A binder for this putative intracellular protease/amidase from Brevundimonas has to fit two kinds of surface at once: a long loop in which greasy side chains lie among arginines, and a neighboring group of strands with both hydrophobic and polar groups. Covering the hydrophobic parts is generally favorable, but any polar group buried along with them needs a partner to replace water.

Target sequence: MKAQAAKKTPYRNRFQRVPTRARIGLAMRRDMNFGPLGDVEPMIQAGGLSIAPISTGDASLHVNGVTVLPTAKAGDLESGDLKALVVPGGHSDEAGDKAVRELVDMARSKGLPVIAFGEGVVHATRAAGANPSDYVDAPAVVTDGDVVTMLADRDALSAATARIG

Starting binder, 81 residues: SLEEYAEEILEYIKENEDELKKYLPSKFLKKIVKHVEKAYKEGDEEEIDEIYDFIEEKIEKINKKGVYSLIPEDQYKKFNN

Co-folded model of the target and the binder:
Amino acid sequence: MKAQAAKKTPYRNRFQRVPTRARIGLAMRRDMNFGPLGDVEPMIQAGGLSIAPISTGDASLHVNGVTVLPTAKAGDLESGDLKALVVPGGHSDEAGDKAVRELVDMARSKGLPVIAFGEGVVHATRAAGANPSDYVDAPAVVTDGDVVTMLADRDALSAATARIG
Amino acid sequence: SLEEYAEEILEYIKENEDELKKYLPSKFLKKIVKHVEKAYKEGDEEEIDEIYDFIEEKIEKINKKGVYSLIPEDQYKKFNN
């Protein structure tokens, strides 16, 4: 057997190149849900987007046999590395709700759309200056500045996410 | 060989760290590296194959669907132990 202690085995790149995709932030919330529009797959498919979870207190979430880990921070909204913010349904304690509001405020301050589902609709509509009670039956909303648009079905959601990618 | 596969994993993570951390947290990547090193030291070919397959599958999902850091619970627990 040859001694090869100082020689590296020839590299063969069998792994695919790591893709570059536009990323959107996802505020991590306990019991995270996206209501009747289902999971985030329609958003991913609509523009080739990638979802980057942002912690709002928890280091990880364990949902339906899957662990969700943060891969982004509020600063990524500020820098433009994230193109939008998603606020899912779910619940947070007082500190978590504050963190969600700060993420929404950051996204808005940078002119980024906020897409919200379920209980998250309250955060997005209040931040835009709208009355959350007007959106109690909305499956999702998207904000563009102070304009709030109801996303009534998957086609509307896909159209909204396609404008981001 | 076992050494070749382990080195391919480690080189890939090292060379692509900046892009990989957009989809897999840096702390999680570091734990994978430790598991590769442990498996290599112990001669655990099955573990190296499993880790190789895990990374290959994850990159494929990112390429096809843009799936972010969704880690099957059993694999998360495995790498965090």

Every structure and every effect on binding described here is predicted by computation, and none has been measured.

At the start, binder helices 1 and 3 lie against the target loop around Phe15, Gln16 and Val18. The binder's last loop and helix 4 run along the target from His62 to Leu69. Each mutant is made from the best design so far and compared with it.

## Mutant 1: Y12F, K22D

In binder helix 1, Tyr12 rests against target Phe15 and hydrogen bonds to the backbone of Gln16, while binder Lys22 lies against target Arg23. The mutant outperforms the starting design in silico, and both changes are kept.

Phe12 loses the hydrogen bond but touches target Val18 as well as Phe15, and Asp22 forms a salt bridge with Arg23. Replacing like charges with opposite ones plausibly helps, although its share cannot be separated from that of the new packing.

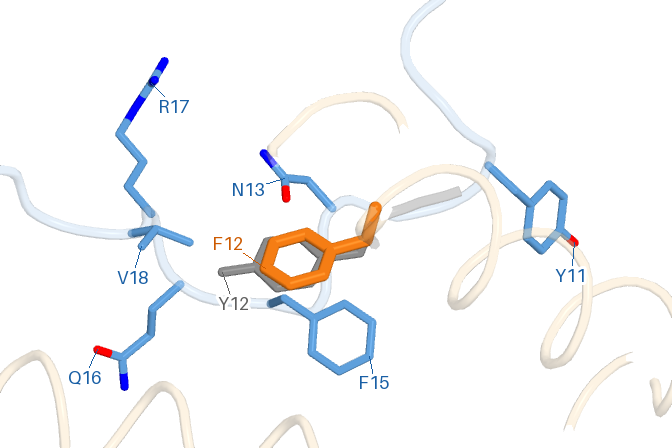
Y12F, with the old side chain in gray, the new one in orange and target residues, including Phe15, Gln16 and Val18, in blue. Dashes in these pictures mark polar contacts in a single prediction; only those that persist from model to model count as bonds in the text.

## Mutant 2: E19R, G66L

Binder Glu19, in helix 1, contacts target Val18, and the binder's loop residue Gly66 grazes target Arg21 and Ser50. Together the changes are predicted to destabilize the complex, and they are dropped.

No reliable bound structure emerges. An arginine may be unwelcome beside this arginine-rich target loop, or leucine may not fit where glycine does.

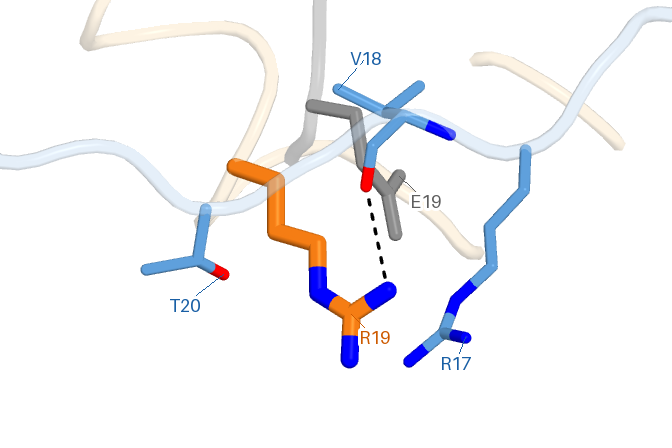
E19R beside target Arg17, Val18 and Thr20.

## Mutant 3: Y23F, S69Y, I71Y

Tyr23 of binder helix 1 touches target Val18 and Pro19 and hydrogen bonds to the Pro19 backbone. In the binder's last loop, Ser69 and Ile71 pair backbone to backbone with target Leu69 and Thr67, respectively. This mutant underperforms in silico and is set aside.

Its placement is uncertain. Phenylalanine lacks the hydroxyl that tyrosine can offer a backbone carbonyl, and the new rings may crowd the loop.

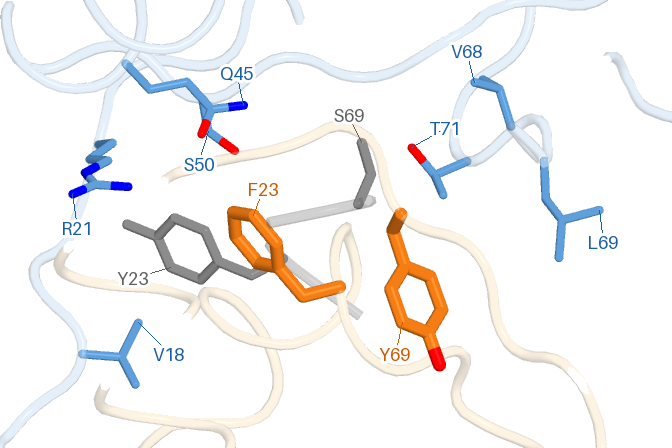
S69Y and Y23F with target Val18, Arg21, Val68 and Leu69.

## Mutant 4: I55F

Ile55, in binder helix 3, is among the side chains surrounding target Phe15. Phenylalanine here is predicted to destabilize the complex, so isoleucine stays.

There is no dependable model of the new contacts, but the effect belongs to this change alone. Both residues are hydrophobic, which suggests that the ring's size or shape is at fault.

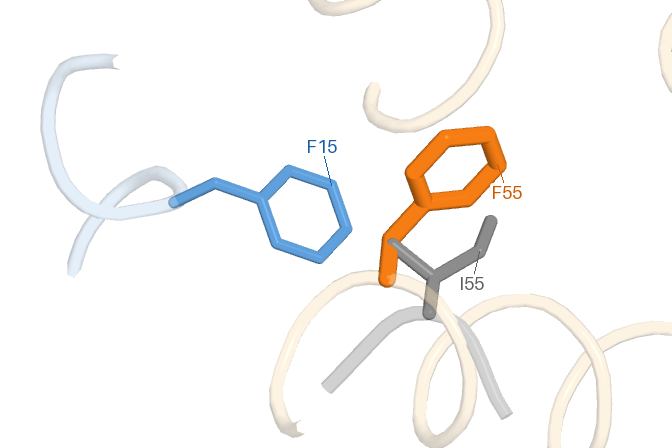
I55F next to target Phe15.

## Mutant 5: E4V, Y23E

Near opposite ends of binder helix 1, Glu4 touches target Tyr11 and Tyr23 meets target Val18 and Pro19. The pair underperforms in silico and is not retained.

The binding geometry is unresolved. Glutamate at position 23 would put charge against nonpolar side chains and could not normally donate a hydrogen bond, though E4V may also contribute.

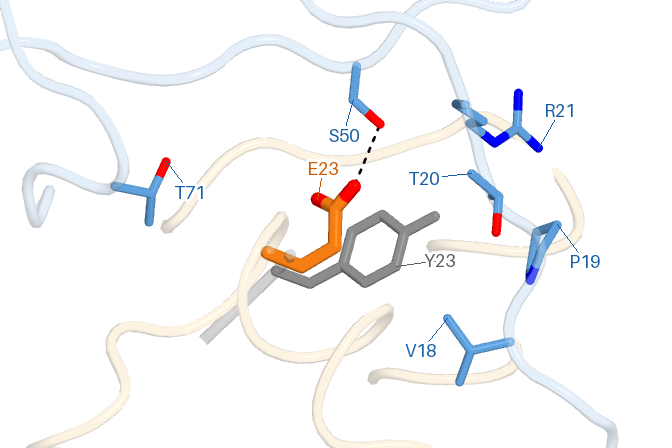
Y23E near target Val18, Pro19, Thr20 and Arg21.

## Mutant 6: F12W, E19Y, Y23W

Binder Phe12, Glu19 and Tyr23 all touch target Val18 from helix 1. Enlarging them together is predicted to destabilize the complex severely, and the mutant is discarded.

The binder cannot be placed with confidence. Three bulkier aromatic side chains may be more than the space around one small valine allows.

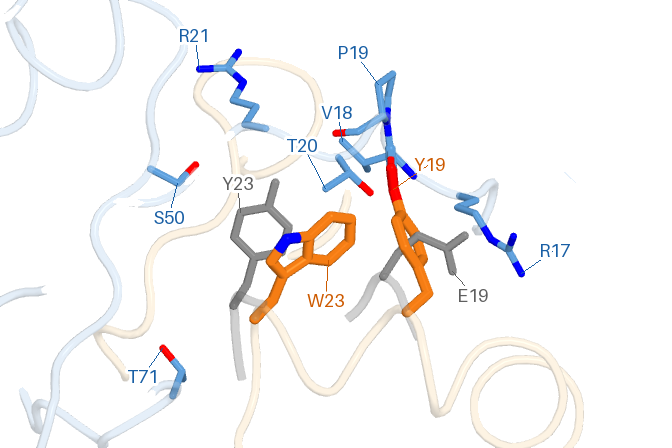
Y23W and E19Y along the target loop from Arg17 to Arg21.

## Mutant 7: E11M, Y23L, G66R

Glu11 in binder helix 1 has no steady target contact. Binder Tyr23 lies on target Val18 and Pro19, and binder Gly66 just reaches target Arg21 and Ser50. In silico, the mutant underperforms by a wide margin and is dropped.

With no trustworthy structure, the causes are conjectural: leucine removes the ring and hydroxyl at position 23, and Arg66 could repel target Arg21.

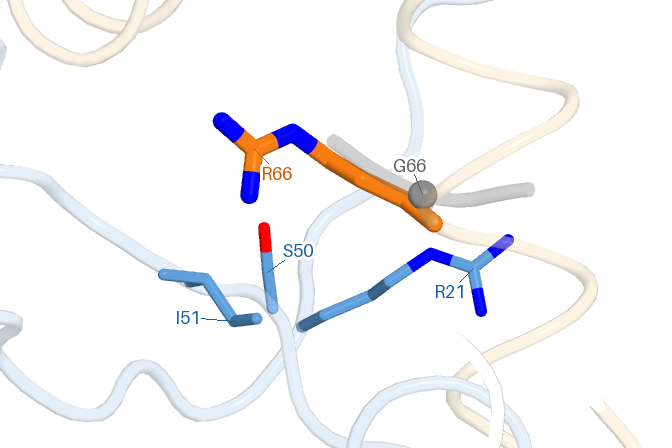
G66R, laid onto the earlier design's pose, near target Arg21, Ser50 and Ile51.

## Mutant 8: K58V, I59L, P72K

In binder helix 3, Lys58 makes no lasting target contact and Ile59 touches target Gln16. Pro72, in the binder's last loop, brushes target Gly65. The combination is predicted to stabilize the complex greatly and becomes the best design so far.

Leu59 reaches target Phe15 as well as Gln16, while Val58 and Lys72 make little or no contact. Elsewhere, binder Tyr68 gains target Met32 and Phe34, binder Ser69 trades its backbone bond with target Leu69 for a hydrogen bond to Glu41, and binder Phe28 leaves target Leu69. Better hydrophobic burial is a likely reason, but no single change can be credited.

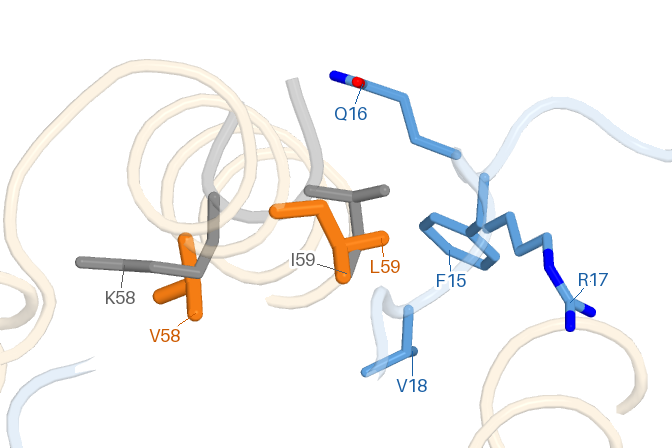
I59L and K58V with target Phe15, Gln16, Arg17 and Val18.

## Mutant 9: D22E, L59Y, S69P

Binder Asp22 pairs with target Arg23, Leu59 covers target Phe15 and Gln16, and Ser69 hydrogen bonds to target Glu41. The mutant heavily underperforms in silico, and none of its changes is kept.

No clear pose is found. Proline has neither a hydroxyl nor a backbone NH to offer Glu41, and tyrosine may be too large at position 59. Glu22 preserves the charge, but its own effect is unknown.

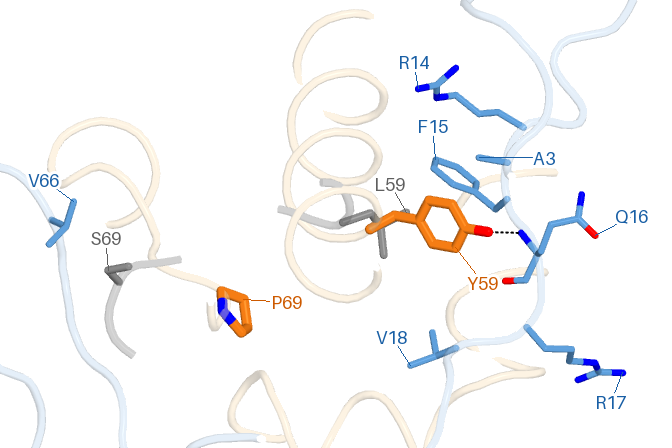
L59Y and S69P with target Phe15, Gln16 and Val66.

## Mutant 10: Y5A, Y52F, I71A

Tyr5 in binder helix 1 touches target Lys2, Tyr52 in helix 3 touches target Arg14 and Phe15, and binder Ile71 pairs with the backbone of target Thr67. These changes are predicted to destabilize the complex strongly and are rejected.

Ala5 and Phe52 now meet target Tyr11, and Phe52 retains Phe15. Ala71 has no steady contact, and the backbone bond between binder Glu73 and target Gly65 disappears too. A larger side chain at 71 may help hold this segment in place, though the other changes could share the blame.

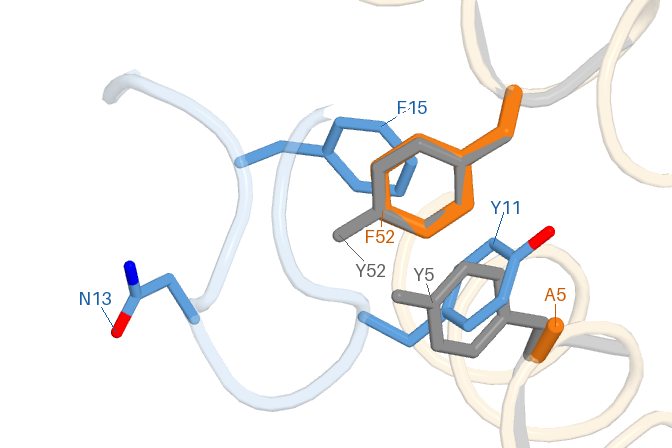
Y5A and Y52F near target Tyr11, Asn13 and Phe15, with the old binder laid onto the new pose.

## Mutant 11: L59I, I71G, E73Y

Binder Leu59 contacts target Phe15 and Gln16, and Ile71 bonds to target Thr67. Glu73, in binder helix 4, touches target His62 and pairs with the Gly65 backbone. The result greatly underperforms in silico and is not carried forward.

The binder shifts, with Gly71 bonding to the backbone of target Leu69 and Tyr73 resting on that same residue. Ile59 loses Phe15. Glycine's flexibility may let the backbone pairing slip out of register.

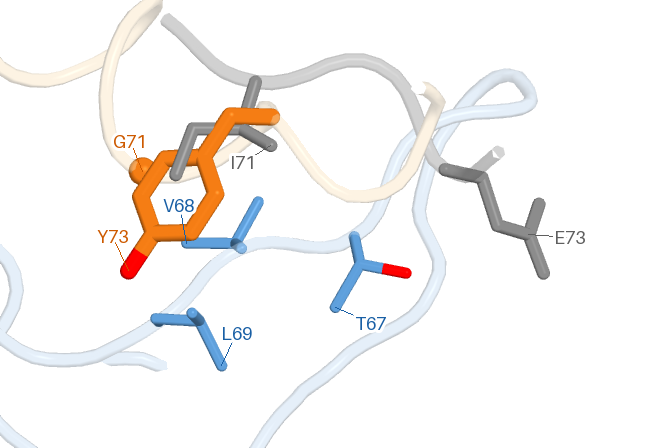
I71G and E73Y beside target Thr67, Val68 and Leu69, with the old binder laid onto the new pose.

## Mutant 12: N63H

Asn63, in binder helix 3, touches target Pro19 and hydrogen bonds to Gln16, the Arg17 backbone and, through its own backbone, Gln45. Histidine leaves predicted stability about the same, and Asn63 is retained.

His63 keeps the Arg17 bond and the Pro19 contact, but only rests against Gln16 and no longer bonds to Gln45. Binder Tyr52 gains a bond to the backbone of target Asn13. Histidine can also donate a hydrogen bond, which probably makes it an adequate substitute.

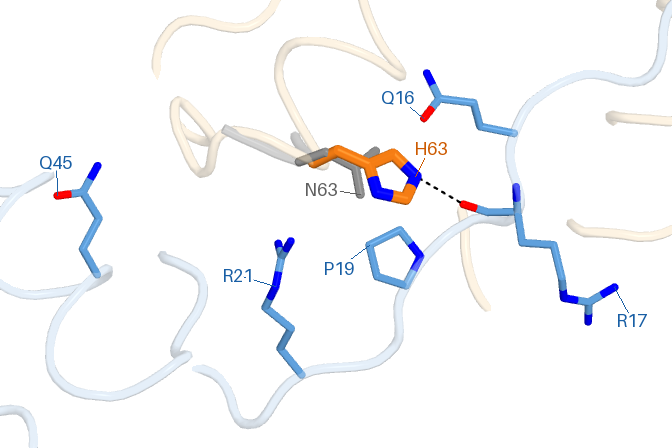
N63H among target Gln16, Arg17, Pro19 and Gln45.

## Mutant 13: K21R, K64R, I71R

Binder Lys21 (helix 1) and Lys64 (helix 3) lightly touch target Thr71 and Gln45, respectively, while binder Ile71 pairs with target Thr67. The three arginines are predicted to destabilize the complex sharply and are discarded.

The pose is too uncertain to read. Both lysine changes are peripheral and conserve charge, so suspicion falls on the new charge at binder position 71.

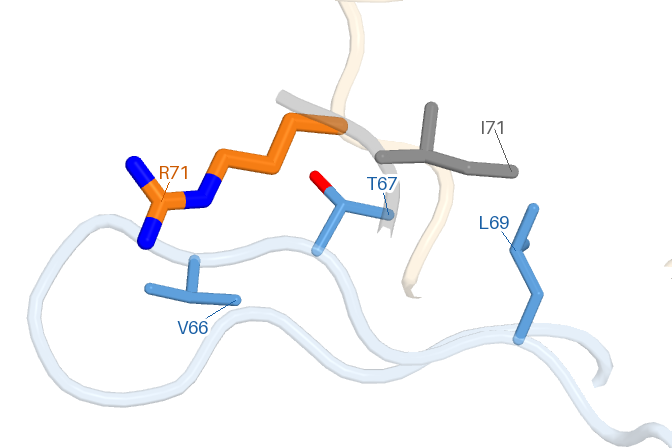
I71R with target Val66, Thr67 and Leu69.

## Mutant 14: Y68L

From the binder's last loop, Tyr68 contacts target Leu26, Met32, Phe34, Glu41, Ile51 and Val68, and its backbone bonds to Glu41. The leucine mutant far outperforms its parent in silico and becomes the best design so far.

Leu68 gives up Leu26 and Val68 but keeps the rest. Binder Phe28 and Ile71 now lean on target Leu69, while hydrogen bonds from binder Lys65 to target Gln45 and from binder Ser69 to target Glu41 are lost. A smaller, wholly nonpolar side chain may suit this largely hydrophobic patch and let the rest of the binder settle.

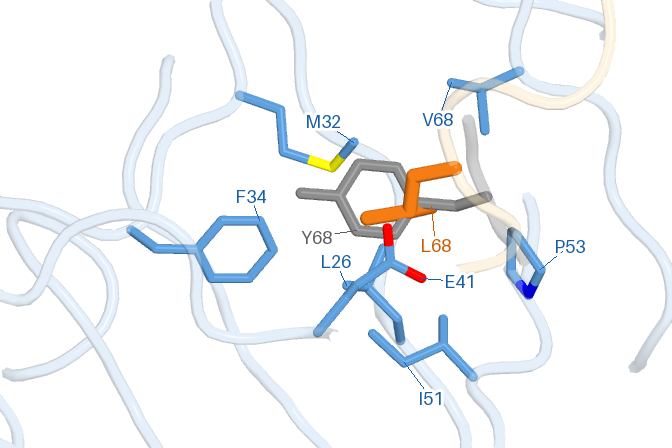
Y68L among target Leu26, Met32, Phe34, Glu41 and Ile51.

## Mutant 15: D22W, L24Y, K72T

Binder Asp22 makes the salt bridge with target Arg23. The binder's loop residues Leu24 and Lys72 only skim the target, at Thr71 and at Gly65 to Thr67, respectively. This set is predicted to destabilize the complex greatly and is dropped.

Trp22 spreads over target Arg23, Ala52, Asp76 and Asp81, while Tyr24 and Thr72 remain marginal. Helix 1 gains hydrogen bonds, but the salt bridge goes, as do the bonds from binder Tyr23, Glu60 and Asn63 to the target loop. The added contacts apparently fail to repay these losses.

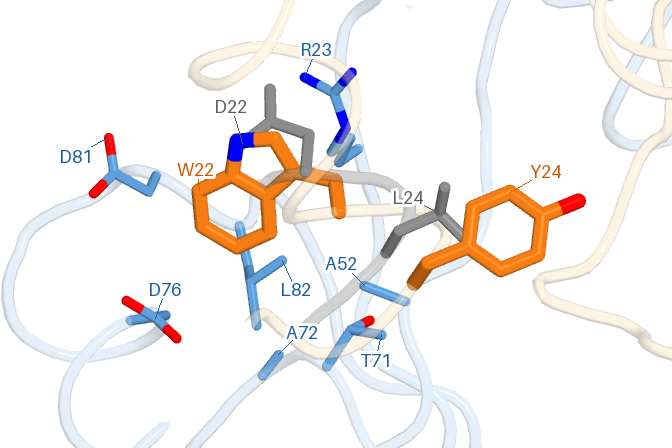
D22W and L24Y near target Arg23, Ala52, Thr71, Asp76 and Asp81.

## Mutant 16: L68A

Binder Leu68 sits against target Met32, Phe34, Glu41 and Ile51. With alanine there, the design underperforms drastically in silico, so leucine stays.

Ala68 makes no steady contact. Binder Ser69 returns to backbone pairing with target Leu69, and binder Glu60 and Asn63 lose contacts with the target loop. Taken with the tyrosine result, this suggests a preferred size: a methyl group seems too short to anchor the loop in the patch.

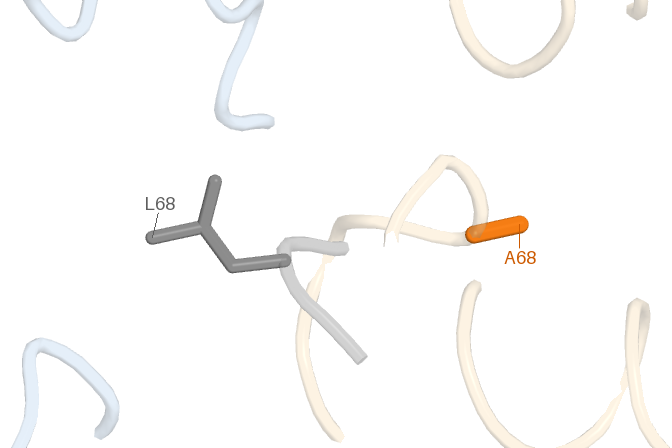
L68A, with the old binder laid onto the new pose and no target residue close enough to be drawn.

## Mutant 17: E56D

Glu56, in binder helix 3, flanks target Phe15. Aspartate performs about equally in silico and is not adopted.

Asp56 still touches Phe15, and the backbone of binder Ile62 gains a bond to target Gln45. The extra methylene of glutamate seems to matter little here.

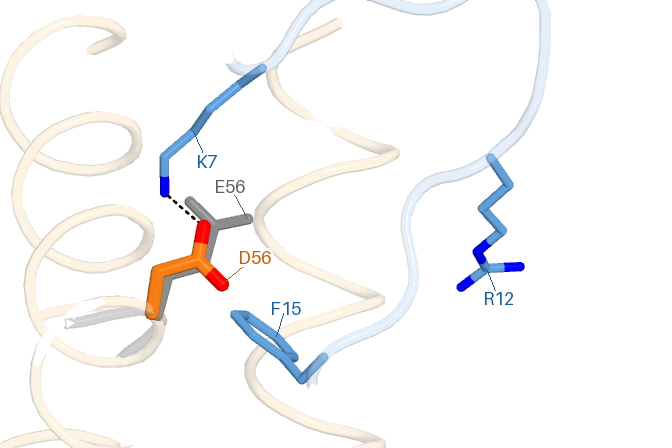
E56D with target Lys7, Arg12 and Phe15.

## Mutant 18: P25S, L59R

Pro25, in the loop after binder helix 1, rests on target Leu69 and Thr71, and binder Leu59 on target Phe15 and Gln16. The two changes are predicted to destabilize the complex severely, and neither is kept.

No convincing pose results. Each puts a polar group in place of a nonpolar contact, and serine may also loosen the loop, so either could be responsible.

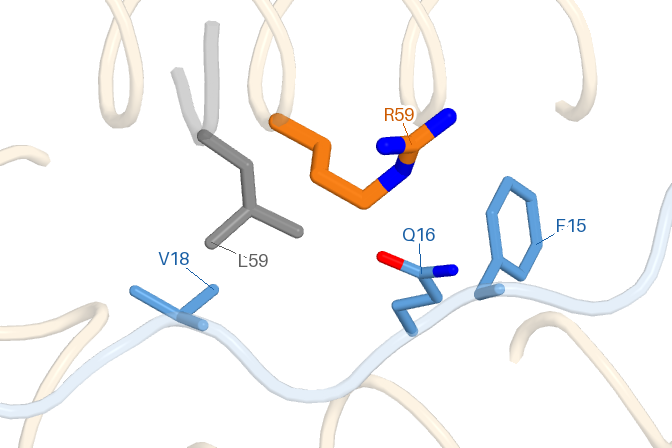
L59R beside target Phe15, Gln16 and Val18.

## What the target wants from a binder

The best design overall is mutant 14, which carries Y12F, K22D, K58V, I59L, Y68L and P72K. It far outperforms the starting design in silico, and its interface is predicted with confidence.

Final sequence: SLEEYAEEILEFIKENEDELKDYLPSKFLKKIVKHVEKAYKEGDEEEIDEIYDFIEEVLEKINKKGVLSLIKEDQYKKFNN

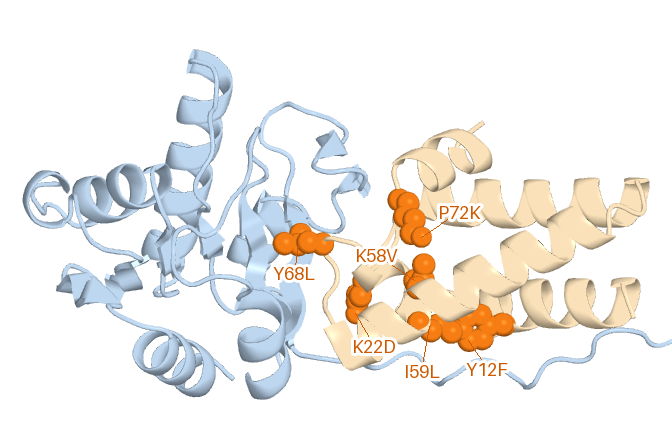
The final complex, with the target in pale blue, the binder in pale orange and the side chains that differ from the start as orange spheres.

Along the target loop, the predictions favor closely fitted hydrophobic side chains. Binder Ile9, Phe12, Tyr52, Ile55 and Leu59 surround target Phe15, while binder Phe12, Leu20 and Tyr23 cover target Val18. They also favor hydrogen bond donors facing the loop's backbone, with tyrosine at binder position 23 and asparagine or histidine at 63, and an aspartate at 22 opposite target Arg23. The evidence for positions 12, 22, 23, 52 and 59 comes only from combined changes, and 9 and 20 are untested.

On the neighboring surface, the clearest predicted preference is for a medium-sized aliphatic residue at binder position 68, against target Met32, Phe34 and Ile51. Binder Ile71 and Glu73 pair with the backbone of target Thr67 and Gly65, and binder Pro25, Phe28, Ile71 and Tyr76 cover target Leu69.

The predictions argue against phenylalanine at 55 and alanine at 68. Less directly, they discourage crowding target Val18 with larger rings, placing tyrosine or arginine at binder position 59, and replacing binder Tyr23 or Ile71. Overall they favor side chains that fit the available space over ones that merely touch more of the target.